# Supplementary Note: Residue Substitutions in a Helical Minibinder Facing TusC

The target was TusC from *Gilvimarinus*, a subunit of the sulfurtransferase complex that passes sulfur along for tRNA modification; the chain used may be one domain of it.

Target sequence: MRDILCISRHSPQSGLLAKEALDTVLAGATFDQSISLLLMDEGVWQACAPLGTELSAFKDLSKNLNVLALYGVDTIYIHANSLKARGLNAHELSSGNTTLLDQADTQALMRDHQHIFSF

The site combined a nonpolar surface with a charged rim. Target residues I4, I35, H115, F117, S118 and F119 lay in strands, and L26, A27 and G28 in a helix. F31 and Q33 sat in a loop beside them. The same helix carried K19, E20, D23 and T24, so much of the rim was acidic or polar.

The binder was an 88-residue helical minibinder, which served as the first working design.

Starting design: MSRREEAKRFMKAALKNGSDPEELKRYADRVESGSFNFLLFIYEQYRDKEISKKKFKDAVKFLVVRLLKIEDDDDDISEEDVDLLLDQ

The two are predicted to dock like this:
Amino acid sequence: MRDILCISRHSPQSGLLAKEALDTVLAGATFDQSISLLLMDEGVWQACAPLGTELSAFKDLSKNLNVLALYGVDTIYIHANSLKARGLNAHELSSGNTTLLDQADTQALMRDHQHIFSF
Amino acid sequence: MSRREEAKRFMKAALKNGSDPEELKRYADRVESGSFNFLLFIYEQYRDKEISKKKFKDAVKFLVVRLLKIEDDDDDISEEDVDLLLDQ
């Protein structure tokens, strides 16, 4: 078994990369891969409540993030500095199973995974 | 060429017996996507006998079906539809 980290860096509104990253994590989790998801940069918006006219795009992605727990991905990692840079804080996260990581813990997460895929 | 067409070609190449790693890498390189690089990583586990052929085929089918739904905005594409494409 190989440890896989997927890093998702894009908002739901900026194209298809956010959904592609989520689908990859779902595929890994469904088929017995040890896989984790880290949201950073603009990707932290994926875990937040809807903020505008693109409500359906956020709702669809949020539903998929919540499904990860059913497939054994117990938590979604969130880069705390990315939240702070965007004026967001922990109570604005809409996904139920998140873990905030400071910079040191984010670096440790990256070091602890043998394979990293950035989206 | 659309991501749907590249996904179909990758799926067909990945599921045929005796798959050519260079062919799979060419599809992954053309799409330049994390999903295709992940599929190549899963193929390598199958090649190295770390996962079964069935599990590899199911993982490829699962992800390609989801990619096809994104690319075509078509909610009606199913794993059964992908199975039919593979049987042609």

Its helices 3 and 4 made most of the contacts. Binder F38 and F41 covered the strand surface, F62 and L63 lay over the target helix, and S33, S35 and R3 met E20. All structures, and every effect on binding given here, were computed by a prediction model and never measured at the bench, so whether any of these designs really binds is unknown.

## The E20 rim and the start of helix 3

The first candidate carried the substitution S35→D, near the start of helix 3. It was predicted to weaken binding. In the working design, S35 hydrogen-bonded to target E20 and T24 and rested against E20. The model gave no reliable placement for the variant, so its new contacts cannot be read. A likely reason is that a compact hydroxyl gave way to a larger group in a close-fitting spot.

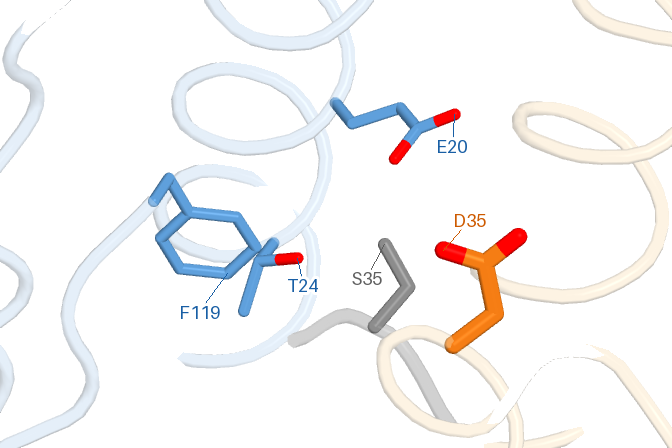
S35→D near target residues E20, T24 and F119, with the old side chain in gray, the new one in orange and the target in blue. In every panel, a dashed line is a polar contact in that particular model; a bond that most other predictions lack is treated as absent in the text.

The next candidate, R3→D, changed helix 1. Binding was again predicted to weaken. R3 had formed a salt bridge with target E20, and the substitution put a negative charge where a positive one had been. Repulsion from E20 probably contributed, although the variant's pose was too uncertain to show it.

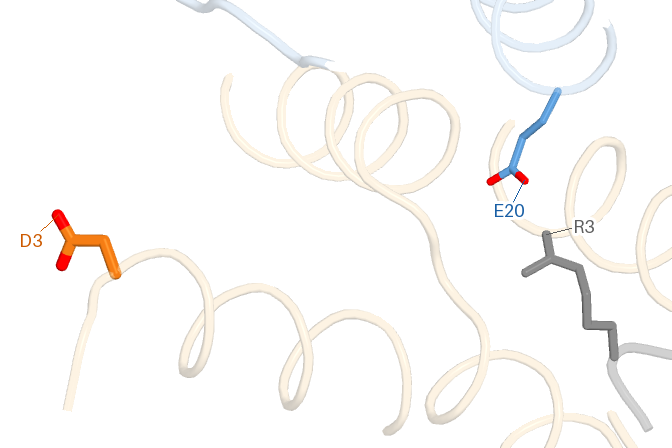
R3→D beside target E20, with the variant laid onto the earlier design's pose.

F38→S followed, in helix 3, and it too was predicted to weaken binding relative to the unchanged working design. The F38 ring had touched target I4, T24, G28 and F117. Serine is small and polar, so it presumably could not replace that nonpolar contact. No dependable pose was returned for this variant.

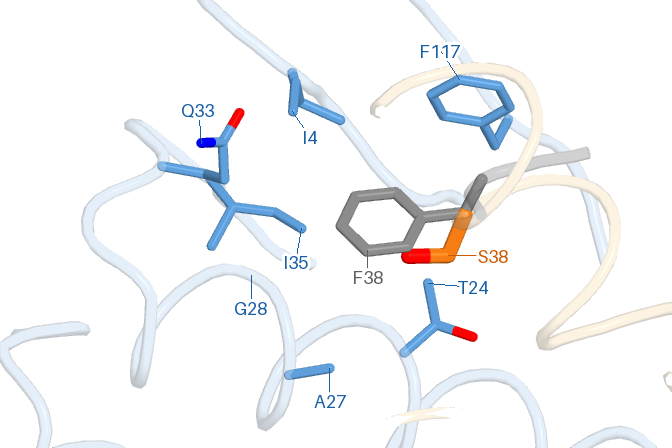
F38→S among target residues I4, T24, A27, G28, Q33, I35 and F117, with the variant laid onto the earlier design's pose.

The fourth candidate held G34→H, one residue before S35. The prediction was for weaker binding. G34 had made only slight contact with target E20 and F119. Histidine adds a bulky ring where there had been no side chain, and crowding is a plausible cause, but the model did not place the variant with confidence.

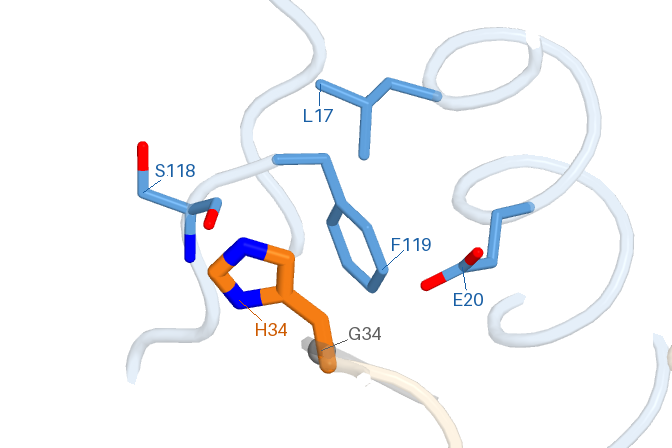
G34→H near target residues L17, E20, S118 and F119.

## Helix 4 over the target helix, and helix 3 beside the strands

In helix 4, the substitution L63→A was tried. It was predicted to weaken binding. L63 had rested on target D23 and A27, and alanine keeps the nonpolar character but loses most of the size. The likeliest explanation is lost contact area, though the variant's own interface was not resolved reliably.

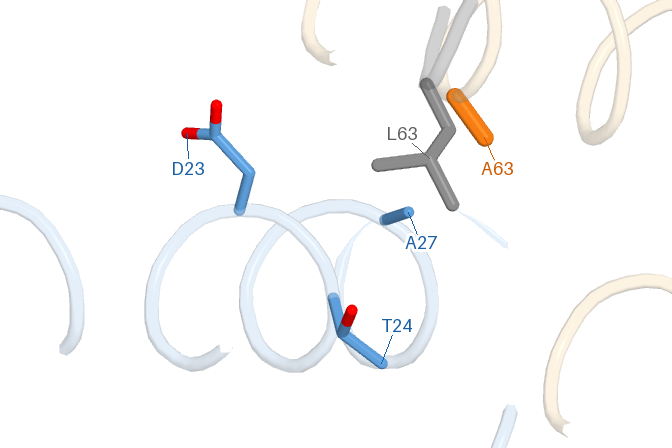
L63→A facing target residues D23, T24 and A27.

Position 35 came up again with S35→K, which offered E20 a positive charge. This candidate was also predicted to weaken binding. The serine's hydrogen bonds to target E20 and T24 were the contacts at stake, and the variant's pose was once more unreliable. Since opposite charge did not rescue the position, the size of the new side chain is a better guess than its charge.

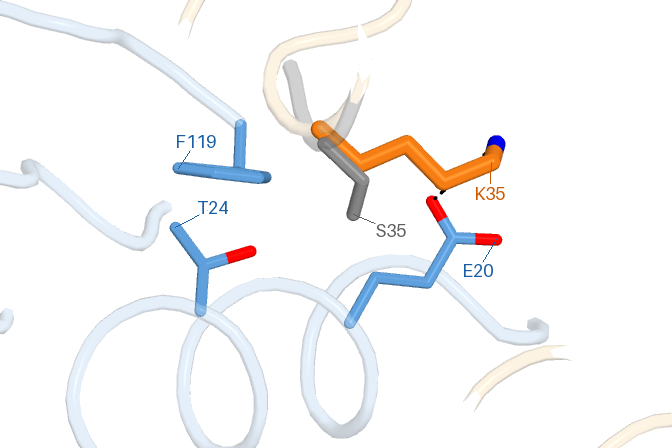
S35→K near target residues E20, T24 and F119.

Next came N37→E, in helix 3. It was predicted to strengthen binding and became the working design. Both the old asparagine and the new glutamate lay against target F117. Elsewhere, binder F38 gained contact with Q33, while binder D48 lost its salt bridge with target R2. These changes do not clearly explain the gain.

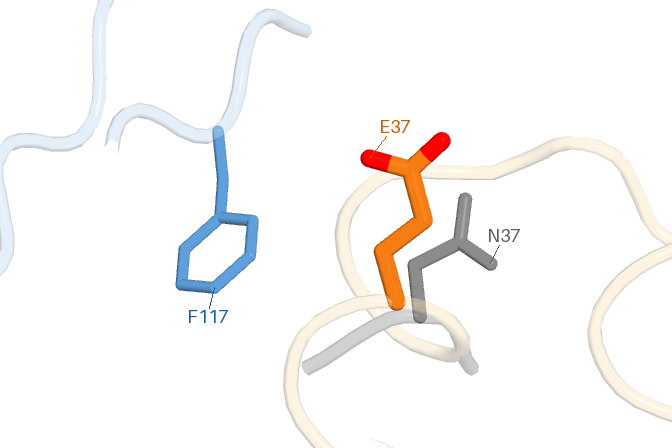
N37→E beside target F117.

## Helix 2, behind the interface

The candidate after that added V31→L, in helix 2, to the design carrying E37. Binding was predicted to strengthen by a large margin, and this became the working design. Neither valine nor leucine had a steady contact with the target, so any effect must have been indirect. Binder K55 gained contact with F31 and L63 gained contact with T24, while the R3 salt bridge with E20 and the F38 contact with Q33 disappeared. Leucine's extra bulk may have shifted the binder slightly, but the contacts do not prove it.

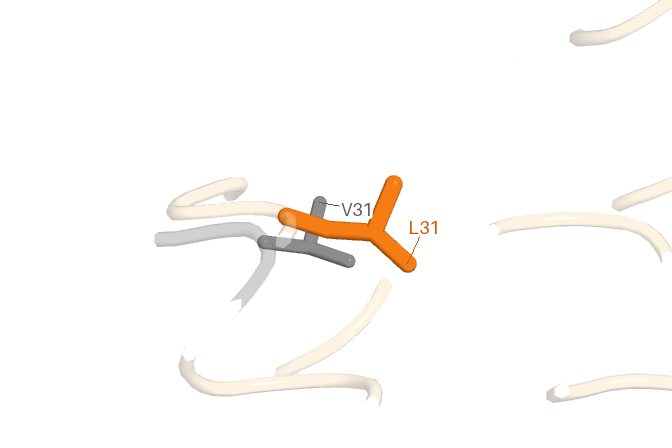
V31→L in helix 2, where no target residue is close enough to be drawn.

## Helix 4 over A27 and F31

L63→M returned to helix 4. The predicted effect was a large weakening. Methionine kept the contacts with target T24 and A27 but lost the one with D23. S35 also lost its hydrogen bond to T24 and its contact with E20. The R3 salt bridge with E20 returned, along with a backbone hydrogen bond between G34 and S118, yet neither compensated. Methionine is nonpolar too, so its longer, more flexible shape probably suited the spot less well than leucine.

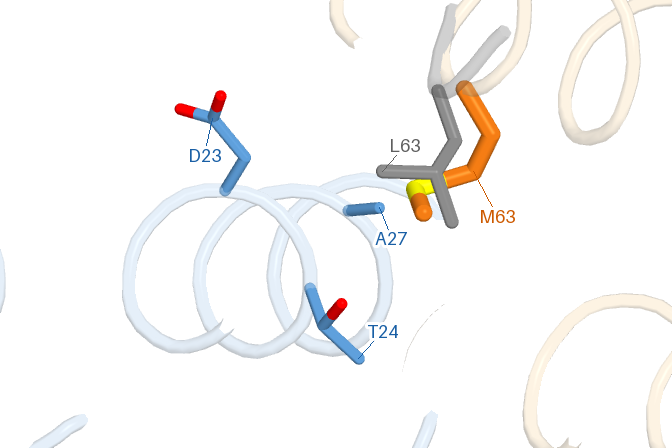
L63→M over target residues D23, T24 and A27.

A59→E was tried in the same helix, and it was predicted to weaken binding greatly. A59 had rested on target F31. The glutamate stayed against F31 and added a hydrogen bond to Q33, and R3 regained its salt bridge with E20. Against this, F38 lost G28 and L63 lost T24. A larger, charged side chain beside an aromatic residue may have cost more than the new polar contacts returned.

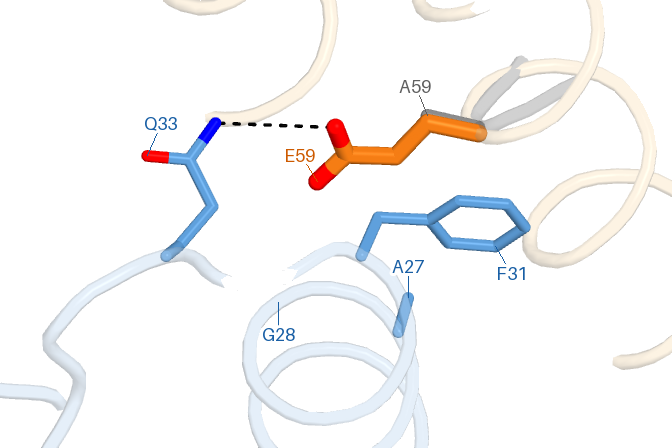
A59→E near target residues A27, G28, F31 and Q33.

## The strand surface and the E20 rim

In helix 3, F41→L was the following substitution. It was predicted to strengthen binding, and the design with L31, E37 and L41 became the working design. The phenylalanine had touched target R2, I4, H115 and F117; leucine kept all of these except R2. A smaller nonpolar side chain evidently sufficed here in the model, though the contacts do not show why it was better.

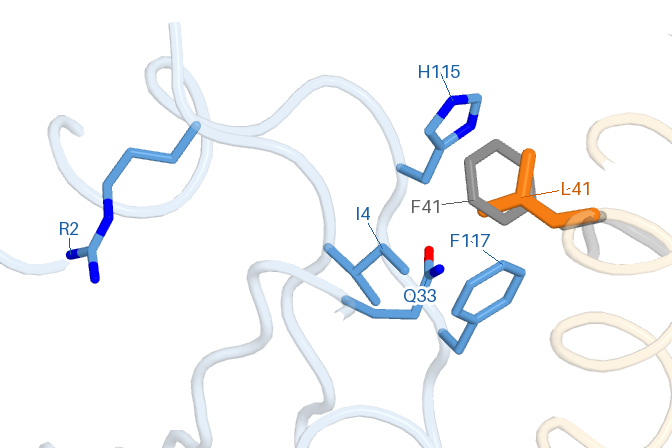
F41→L against target residues R2, I4, Q33, H115 and F117.

S35→H gave position 35 a third replacement. Binding was predicted to weaken greatly. As before, S35 had hydrogen-bonded to target E20 and T24, and the variant had no trustworthy pose. Histidine can form hydrogen bonds, so its bulk is the more likely problem, as it may have been for aspartate and lysine.

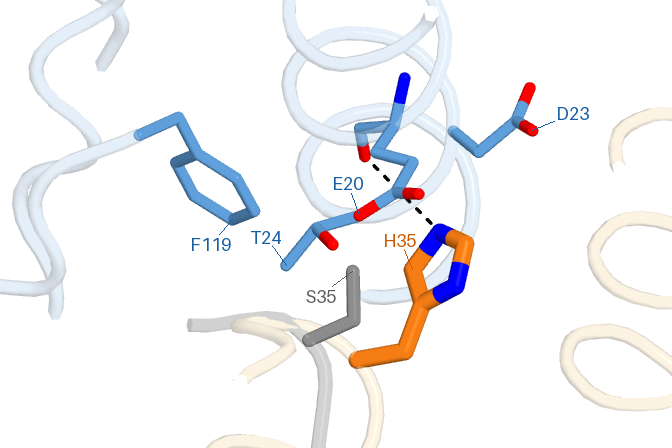
S35→H near target residues E20, D23, T24 and F119.

## Helix 4, helix 5 and the loop before helix 3

With D58→K, the charge of a helix 4 residue was reversed. The candidate was predicted to weaken binding. Aspartate and lysine both lay against target F31, and no other contact changed, so the contacts leave this result unexplained.

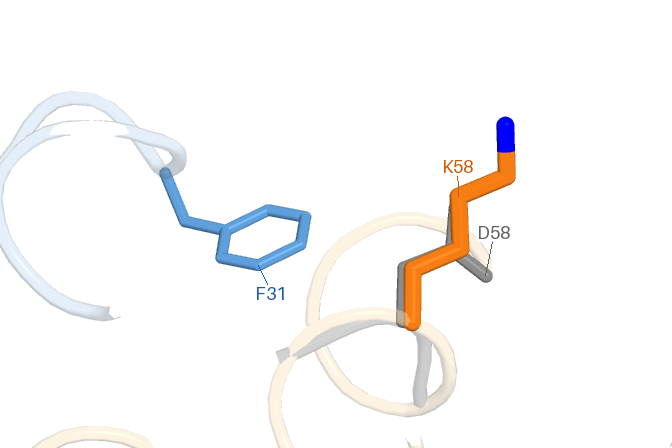
D58→K beside target F31.

L85→F altered helix 5. Predicted binding was essentially unchanged, and the working design was kept. Neither side chain had a steady contact with the target, which fits the lack of effect.

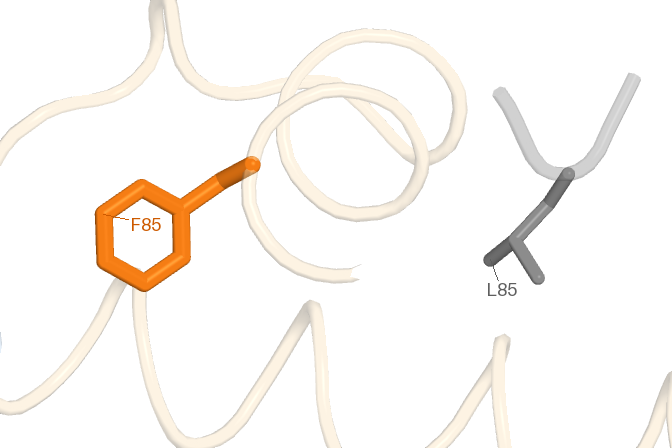
L85→F in helix 5, with the old binder laid onto the new pose and no target residue close enough to be drawn.

The substitution F62→I came next, in helix 4. It was predicted to weaken binding greatly. The phenylalanine had touched target L26, A27 and F31, whereas isoleucine reached only F31. F38 also lost its contact with A27, and the S35 backbone gained a hydrogen bond to E20. Isoleucine is nonpolar but smaller and lacks the ring, so the lost coverage probably mattered.

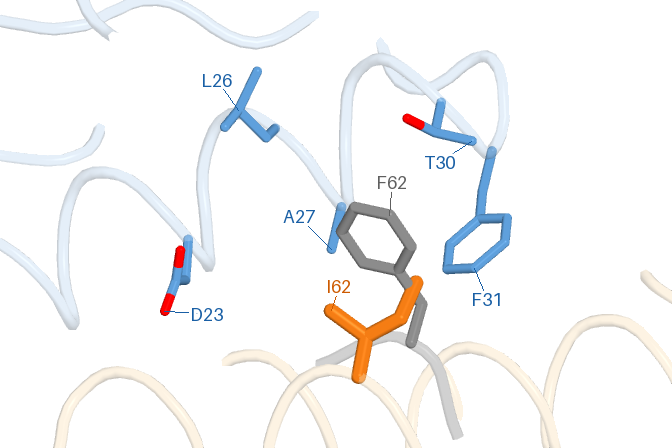
F62→I near target residues D23, L26, A27, T30 and F31.

S33→E lay in the loop before helix 3, and this candidate also was predicted to weaken binding by a large margin. S33 had hydrogen-bonded to target E20; the glutamate made no steady contact, probably because two negative charges repel. Binder E32 came to rest on E20 instead. S35 lost its hydrogen bond to T24, K55 its contact with F31, and L63 its contact with T24.

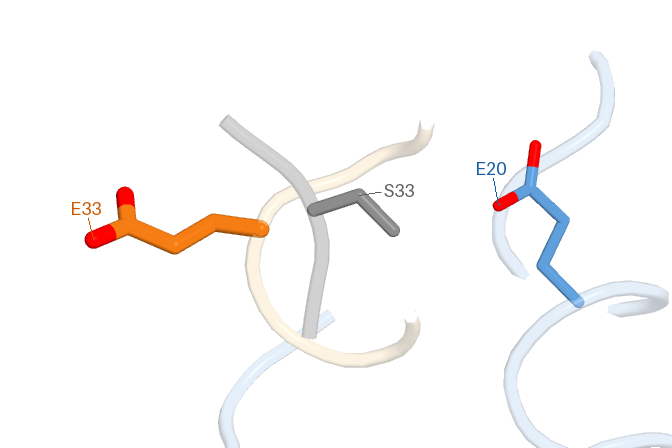
S33→E beside target E20.

E79→A, in helix 5, left predicted binding about the same. The residue had no steady target contact before or after, so removing its charge had little to act on at the interface. The working design stayed in place.

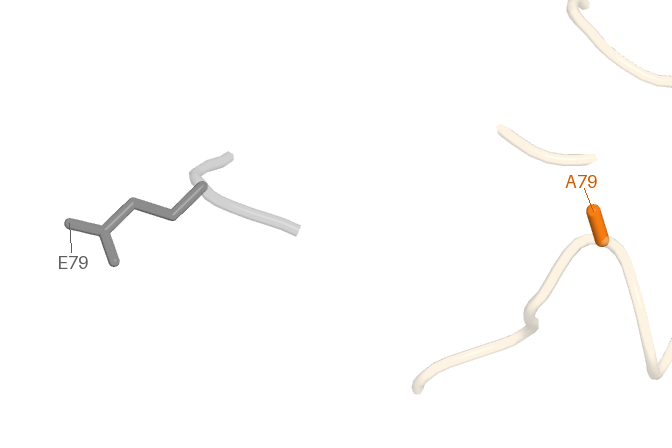
E79→A in helix 5, with the old binder laid onto the new pose and no target residue close enough to be drawn.

V82→M, also in helix 5, was likewise predicted to make no real difference. Valine and methionine were both clear of the target, and the working design was not replaced.

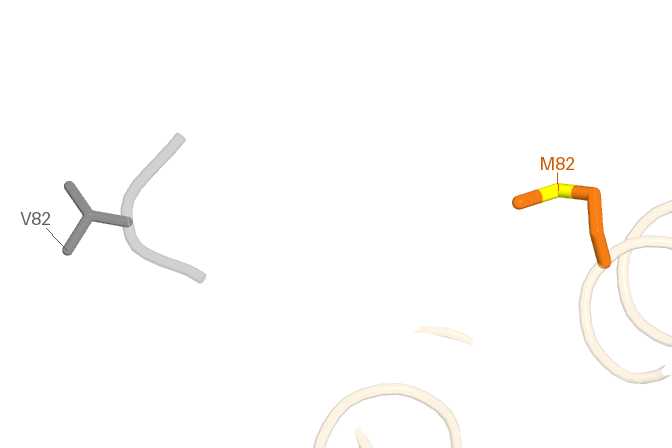
V82→M in helix 5, with the old binder laid onto the new pose and no target residue close enough to be drawn.

## The final interface

The overall best was the design carrying V31→L, N37→E and F41→L. It was predicted to bind far more strongly than the starting design, and its modelled interface was a confident one.

Final design: MSRREEAKRFMKAALKNGSDPEELKRYADRLESGSFEFLLLIYEQYRDKEISKKKFKDAVKFLVVRLLKIEDDDDDISEEDVDLLLDQ

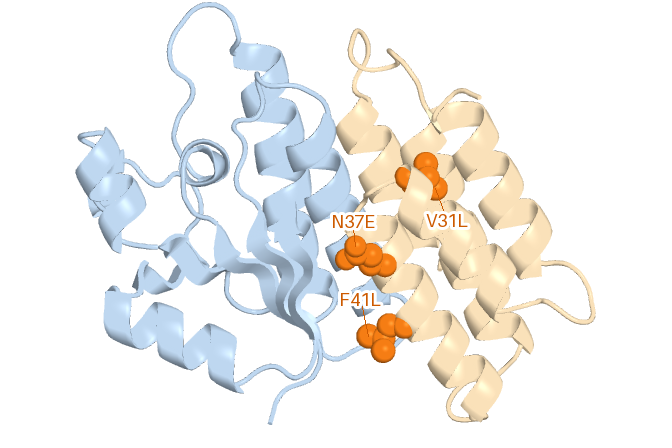
The whole final complex, with the target in pale blue, the binder in pale orange and the substituted side chains V31→L, N37→E and F41→L as orange spheres.

## What this target wants from a binder

The predictions favored a nonpolar core on helices 3 and 4. Phenylalanine suited position 38, over target I4, T24, A27, G28 and F117, and position 62, over L26, A27 and F31; serine at the first and isoleucine at the second both lost out. Position 41 preferred leucine to phenylalanine against I4, H115 and F117. Position 63 favored leucine over both alanine and methionine, so neither a shorter nor a more flexible side chain served there.

Near E20, small residues did best: serine at 33 and 35, and glycine at 34. Every larger replacement tried at these positions was predicted to weaken binding. A negative charge at position 3 also did, although the R3 salt bridge itself seemed dispensable, since it was absent from a much improved design.

Around F31, alanine at 59 and aspartate at 58 were favored over glutamate and lysine, the latter for unclear reasons. Glutamate was favored at 37, beside F117. In the final model, K55 paired with target D32 and R66 with D23, which suits an acidic rim, but neither position was varied.

Distance from the target was no sure guide. The helix 5 substitutions changed little, while V31→L in helix 2 brought a large predicted gain without touching the target. The predictions therefore favor keeping the nonpolar core and the small residues near E20, avoiding bulk or added negative charge there, and not dismissing supporting positions behind the interface.